The starting design is a 67-residue minibinder that lays two helices along a largely hydrophobic helical face of its target, the excreted virulence factor EspC (Type VII ESX diderm) from Micromonosporaceae. All structures and binding effects described here come from evaluating computer-generated interfaces, and none has been measured.

Target sequence: MPGDNEEIRVVLSAFEAEARKWTDLADLMLALRNKSSALGLNPTAFFCGNPGTALALSGAYDGIFDLVNTLLTDAEAEFDQIAGALLIARDLYDGTDRTSASSFVKIYGE

Starting binder: MELKKAIEFLEVAAEALKAFSDSIDDGPDSSKPTGKDRGGRLDRLRKDVKKLEKRLATFIKLLKKAL

The two are predicted to dock like this:
Amino acid sequence: MPGDNEEIRVVLSAFEAEARKWTDLADLMLALRNKSSALGLNPTAFFCGNPGTALALSGAYDGIFDLVNTLLTDAEAEFDQIAGALLIARDLYDGTDRTSASSFVKIYGE
Amino acid sequence: MELKKAIEFLEVAAEALKAFSDSIDDGPDSSKPTGKDRGGRLDRLRKDVKKLEKRLATFIKLLKKAL
């Protein structure tokens, strides 16, 4: 029936649009990580005439540098997994198990 | 002039924090209704964002004292 095909196409498009949103976020995380990975600094970058202050600044910078790079890497992976789960739900809906896909969308999109 | 790189890095960190804030606000509502385990996929990221905020504040304070 034509109305059923249009409804199915709308649902499939909604899955694809949401997955694209998360994929775009993952791409942003990767782009930010590529920038941040090039911005490491040697301890001499913080020389200010006080060796204790320079060491404290260098240590704090290294800690933030590691945290930012780890966070962006983990965020990229997590956001890609969310996108992947949405595409799996789309494929289930497009197949014969529309009840399972509808339950997933209701839980995810609530 | 090495401080130019530190400023660039802080700008990347700020952009990352903004992206996370926007993502959490626009994220799936399914993380809330029933499943404490469903929220677990983002809990580590949320903790790391809070840790980053604290470490940035500390670093900025140290940098101001050095200048």

On the binder's first helix, F9 sits among target L39, Y61, I64 and F65, while F20 meets target M29, L71, L72, A75 and F79. The second helix runs back alongside it, bringing R41 to target E78, L52 to target L67 and V68, and F59 to a patch around target F46 and Y61. Each candidate makes one or more swaps in the template, the best binder up to that point.

## Candidate 1: K5F/L42E

K5F/L42E is predicted to destabilize the complex. Phenylalanine at binder position 5 keeps the lysine's contact with target L41 but loses L39. Binder L42 only grazes target E78 and F79, and its replacement puts a negative charge beside E78. Repulsion is a plausible cost, although the effects of the swaps cannot be separated. The starting design remains the template.

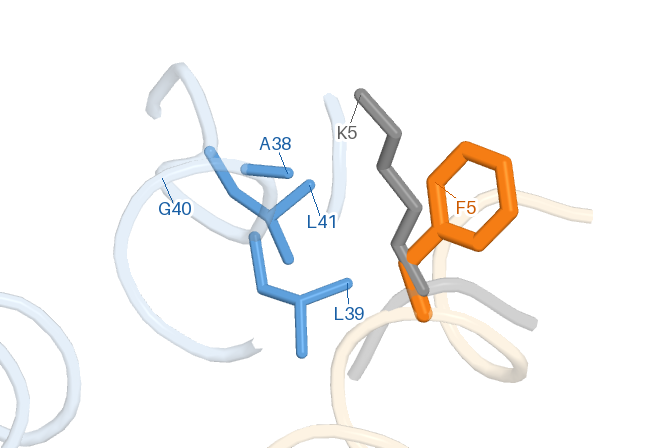
K5F beside target A38, L39, G40 and L41, with the old side chain in gray, the new one in orange and target residues in blue. Each close-up shows one of several predicted models, with close polar atoms joined by dashes; a bond that most other predictions lack is treated as absent in the text.

## Candidate 2: E2D

With E2D, predicted affinity rises. The glutamate, in the binder's N-terminal loop, rests against target A45, whereas the aspartate forms a backbone-to-backbone hydrogen bond with it, and binder M1 gains contact with target F46. Since the charge is unchanged, the shorter side chain probably helps by letting the main chain settle against the target. E2D enters the template.

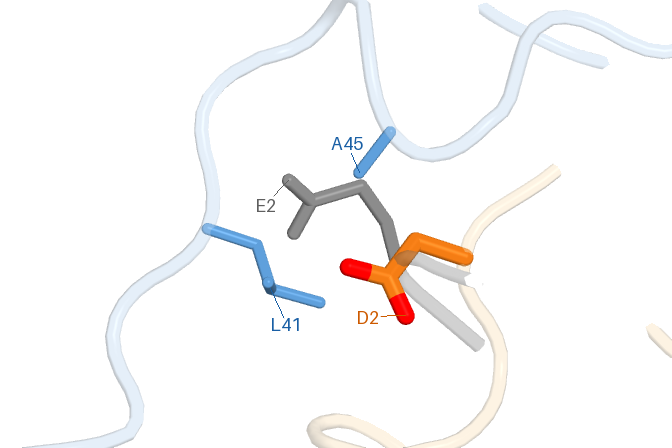
E2D with target L41 and A45.

## Candidate 3: R41Q/L52Q

R41Q/L52Q is predicted to be very harmful, and the binder can no longer be placed reliably. In the template, R41 forms a salt bridge with target E78 and a hydrogen bond with Q81, while binder L52 lies against target L67 and V68. Glutamine removes the charge at one site and brings a polar amide to a hydrophobic surface at the other. Either could be responsible, and neither is kept.

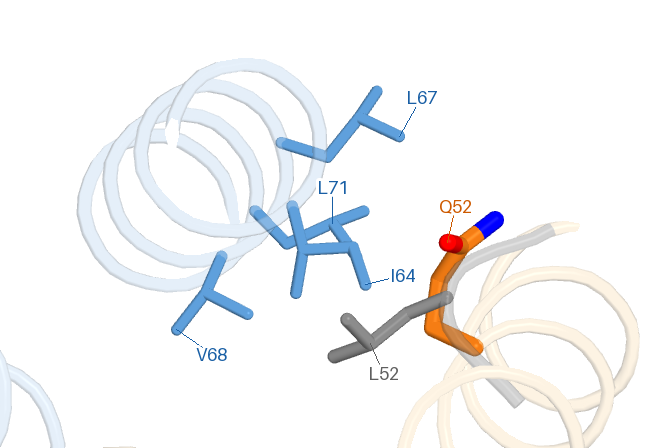
L52Q among target I64, L67, V68 and L71.

## Candidate 4: A6I/F20L

The pair A6I/F20L is predicted to stabilize the complex. Binder A6 makes only marginal contact with target L41 and Y61, but the larger isoleucine reaches F46. Further along the first helix, leucine at position 20 retains target M29, L71 and L72 while giving up A75 and F79. Binder M1 also gains a main-chain hydrogen bond with target F47. A better seated N-terminus may explain the gain, though neither swap is tested alone. Both join E2D in the template.

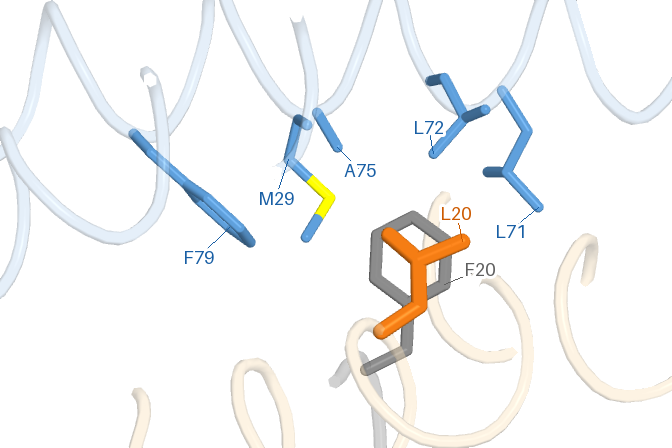
F20L with target M29, L71, L72, A75 and F79.

## Candidate 5: F9V/R38Y

Predicted affinity falls sharply with F9V/R38Y. Valine at binder position 9 still touches target L39 but loses Y61, I64 and F65. Tyrosine at position 38 keeps the arginine's contact with target I82 but not its salt bridge to E78. An underfilled hydrophobic site is a likely cause, perhaps compounded by the lost charge pair, and the template stands.

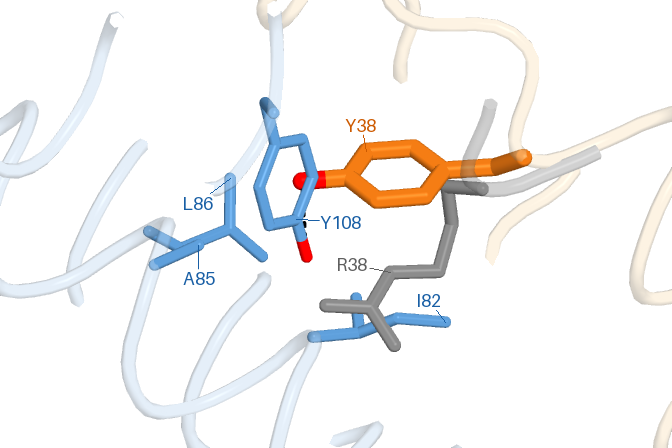
R38Y near target I82, A85, L86 and Y108, with the old binder superimposed on the new pose.

## Candidate 6: F9L

On its own, F9L is predicted to destabilize the complex greatly. Leucine preserves contact with target L39 and Y61 but falls short of I64 and F65, and binder R55 also loses target I64. Hydrophobicity alone therefore seems insufficient at this first-helix position, which appears to need the reach and flat face of the ring. F9 stays.

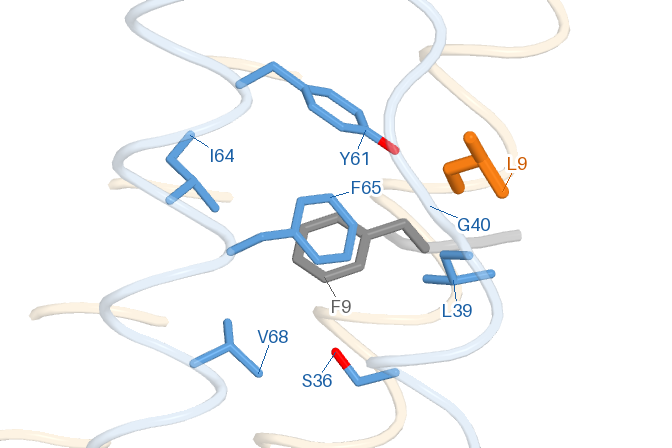
F9L surrounded by target S36, L39, G40, Y61, I64, F65 and V68.

## Candidate 7: R38I/R41E

R38I/R41E brings a steep fall in predicted affinity and is discarded. Both second-helix arginines form salt bridges with target E78 in the template. After the swaps the binder sits differently, with I38 against target L32, K35 and S36, and E41 paired with target K35. Presenting an acid to E78 plausibly disfavors the original arrangement, and the new salt bridge does not appear to compensate.

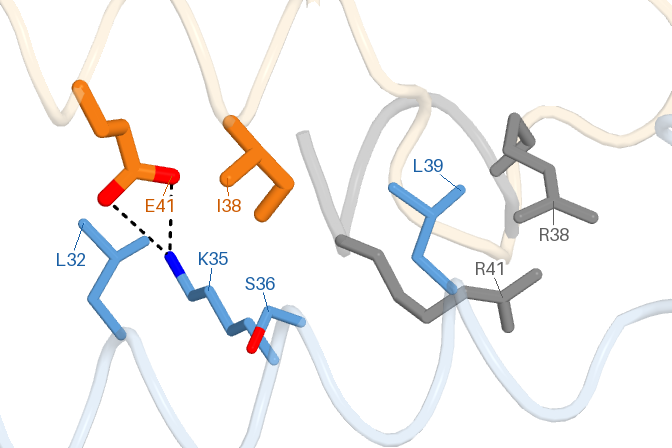
R38I/R41E with target L32, K35, S36 and L39, the old binder overlaid on the new pose.

## Candidate 8: A13W/S23M

A13W/S23M is predicted to be harmful. Both first-helix positions gain contacts: tryptophan meets target V68 and L71 where alanine only brushes V68, and methionine adds target W22 to the serine's L25 and F79. Nearby, however, binder A16 loses target L72 and binder L20 loses target L71. The added bulk may hold the middle of the helix away from the surface. Neither swap is adopted.

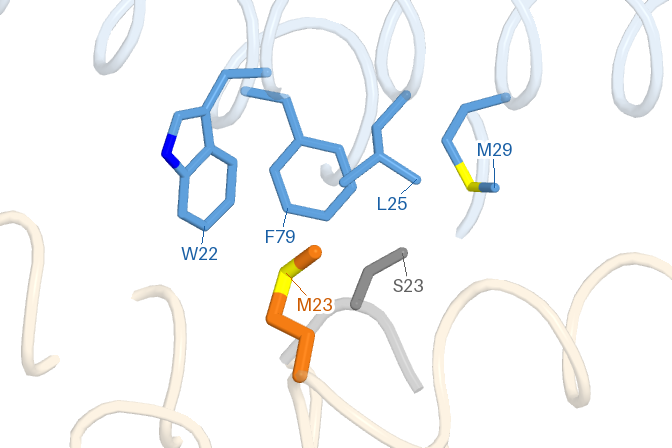
S23M beside target W22, L25, M29 and F79.

## Candidate 9: F9L/R38K

F9L/R38K is predicted to destabilize the complex severely, leaving no trustworthy bound arrangement from which to read contacts. Lysine retains the positive charge that binder R38 offers target E78, whereas leucine removes the ring that reaches target I64 and F65. Candidate 6 suggests that F9L is enough to explain the result, so little can be concluded about R38K. The template is unchanged.

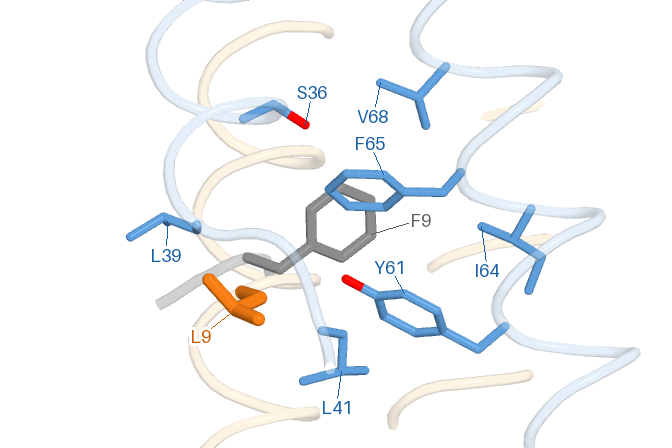
F9L with target S36, L39, L41, Y61, I64, F65 and V68.

## Candidate 10: R55L

R55L is predicted to be harmless, though it offers no gain. Leucine on the second helix keeps contact with target I64 while losing L67 and the arginine's hydrogen bond to the backbone of G63. That bond seems to contribute little, perhaps because water can satisfy the same groups. The template retains R55.

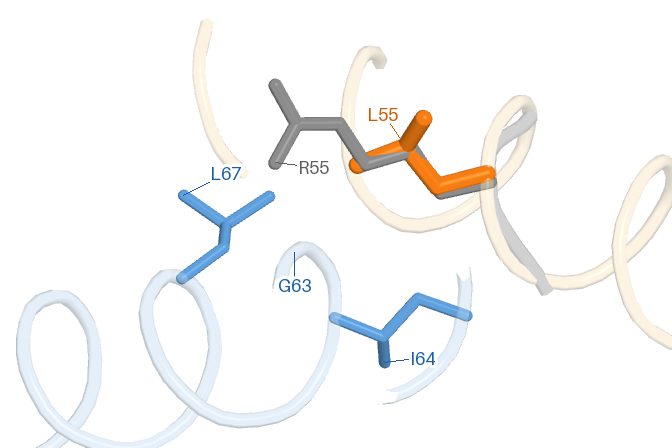
R55L next to target G63, I64 and L67.

## Candidate 11: K5R/S30I

Predicted affinity holds about level with K5R/S30I. Arginine keeps the lysine's contact with target L41 and adds a hydrogen bond to the backbone of A38. In the binder's connecting loop, S30 has no consistent partner, and isoleucine merely skims target Y108. Binder R38 meanwhile loses its salt bridge to target E78. These changes may cancel or may each be minor, and the swaps are not carried forward.

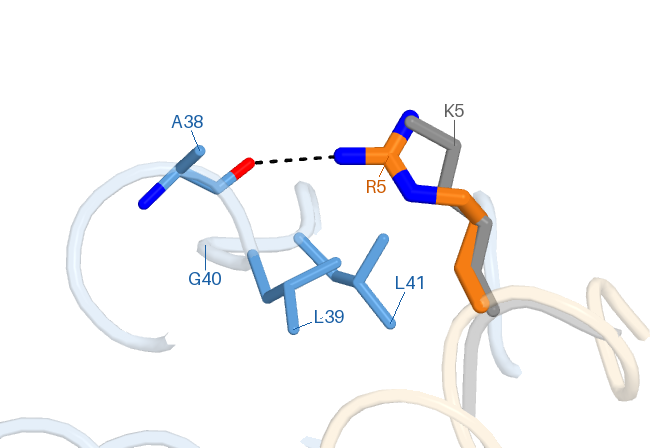
K5R with target A38, L39, G40 and L41.

## Candidate 12: K5R

K5R alone is predicted to be neutral. Arginine lies against target L41 just as lysine does, consistent with their shared charge and long aliphatic stems. The hydrogen bond to target A38 does not recur, so it is probably not a dependable feature of this swap. K5 remains.

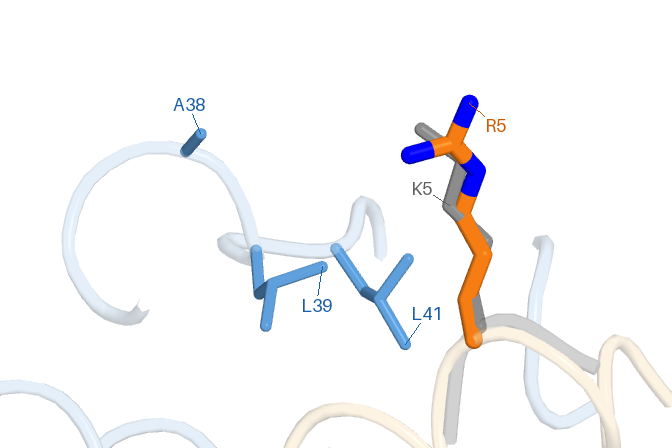
K5R beside target A38, L39 and L41.

## Candidate 13: L20V

L20V leaves predicted affinity essentially unchanged. Valine holds on to target M29 and L71 but not L72, and binder V49 takes over from binder D48 against target L71. With phenylalanine, leucine and valine all accommodated, position 20 appears tolerant of hydrophobic side chains of different sizes. The template keeps leucine.

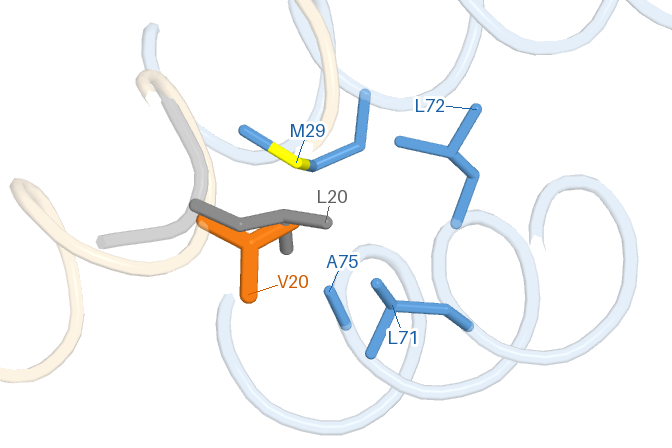
L20V among target M29, L71, L72 and A75.

## Candidate 14: K5E/R38M

K5E/R38M is predicted to be highly harmful, and no dependable binding mode emerges. Glutamate reverses the charge of the binder residue lying on target L41, while methionine cannot reproduce the salt bridge from binder R38 to target E78. Candidate 11 loses that bridge without evident penalty, so its absence is probably not the whole explanation. Both swaps are dropped, their separate effects unresolved.

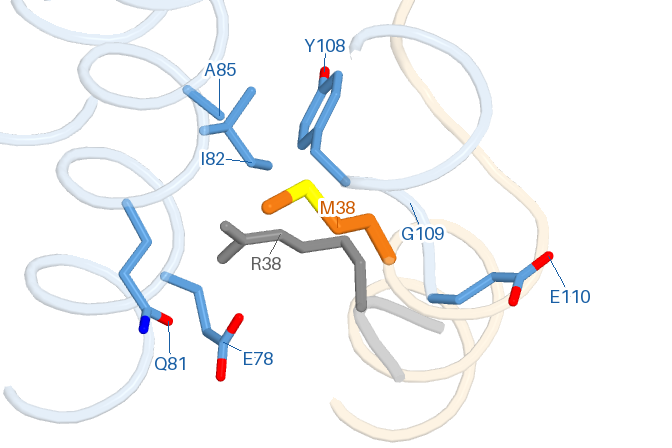
R38M with target E78, Q81, I82, A85 and Y108 to E110.

## Candidate 15: R38H/R41K

Together, R38H/R41K are predicted to be harmless. Both salt bridges to target E78 disappear, but histidine hydrogen-bonds to E78 and touches Q81 and I82, while lysine rests against E78 and hydrogen-bonds to Q81. This polar patch of the target thus seems to accept other suitable hydrogen-bonding partners. With no advantage predicted, the arginines stay.

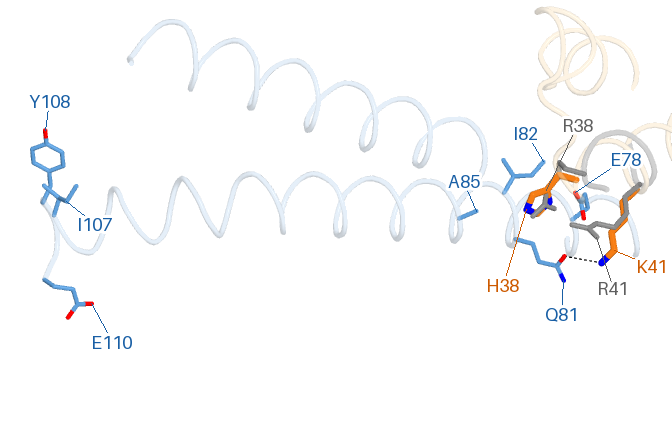
R38H/R41K near target E78, Q81, I82, A85, I107, Y108 and E110.

## Candidate 16: I24Q/F59P

With I24Q/F59P, predicted affinity falls a long way. Glutamine at binder position 24 loses the isoleucine's contact with target F79. Binder F59 spans target F46, L57, A60, Y61 and I64, of which proline keeps only I64. Proline also lacks a backbone amide hydrogen and may distort the second helix. F59P is the likelier cause, though it is not isolated, and neither swap is retained.

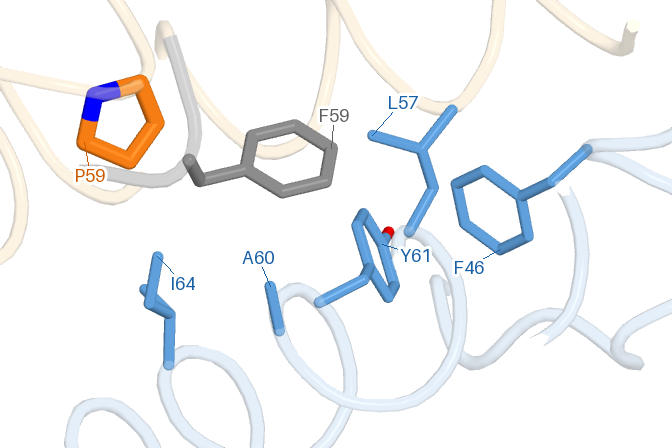
F59P against target F46, L57, A60, Y61 and I64.

## Candidate 17: A13E

The single swap A13E is predicted to destabilize the complex strongly, and the binder's placement becomes uncertain. In the template, this first-helix alanine just reaches target V68. Glutamate would probably force a larger, charged group into a hydrophobic seam, showing how a residue with little contact can still be constrained. A13 is kept.

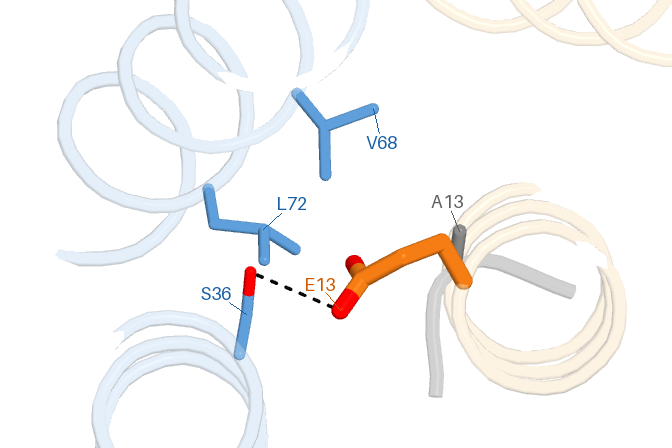
A13E with target S36, V68 and L72.

## Candidate 18: I6F

I6F is predicted to be very harmful. The ring keeps the isoleucine's contact with target F46 and adds Y61, but binder M1 loses its hydrogen bond to target F47 and its contact with C48, and binder D2 no longer nestles against target A45. Phenylalanine seems to gain its extra surface by dislodging the N-terminus, so the template retains I6.

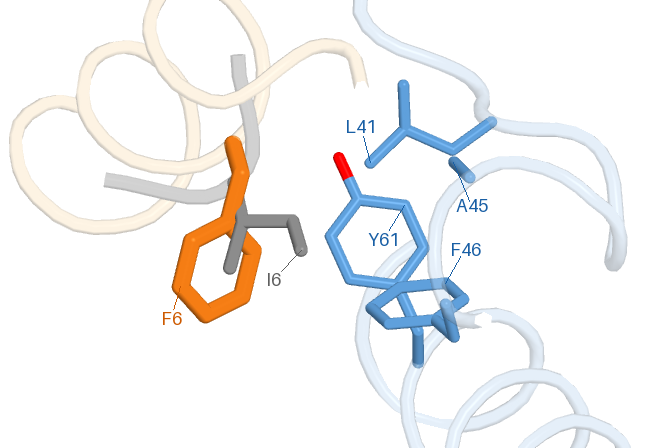
I6F beside target L41, A45, F46 and Y61.

## The resulting design

The best design overall is E2D/A6I/F20L, from candidate 4. Its interface is modelled with confidence, and its predicted affinity is far above that of the starting binder.

Final binder: MDLKKIIEFLEVAAEALKALSDSIDDGPDSSKPTGKDRGGRLDRLRKDVKKLEKRLATFIKLLKKAL

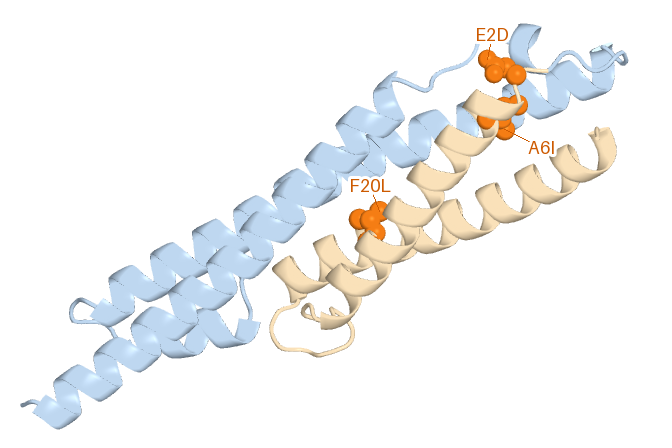
The whole final complex, with the target in pale blue, the binder in pale orange and the side chains of E2D/A6I/F20L as orange spheres.

The predictions favor a binder that covers the target's hydrophobic face with closely fitted side chains. The clearest preference is for phenylalanine at binder position 9, against target Y61, I64 and F65, where even leucine is costly. Binder F59 and L52 also appear to carry the interface, though the evidence comes from paired swaps. At the N-terminus, aspartate at position 2 and a medium-sized hydrophobic residue at position 6 accompany backbone hydrogen bonds to target A45 and F47. At the opposite end, binder positions 38 and 41 suit basic or hydrogen-bonding side chains that engage target E78 and Q81.

There is latitude at binder position 5 for lysine or arginine, at 20 for leucine or valine, and at 55 for arginine or leucine, while position 13 is best left small and uncharged. The predictions argue against a smaller residue at position 9, phenylalanine at 6 and an acid at 13. More tentatively, they disfavor acids facing target E78, a polar residue at binder position 52, proline at 59, and bulk that gains contacts by displacing its neighbors.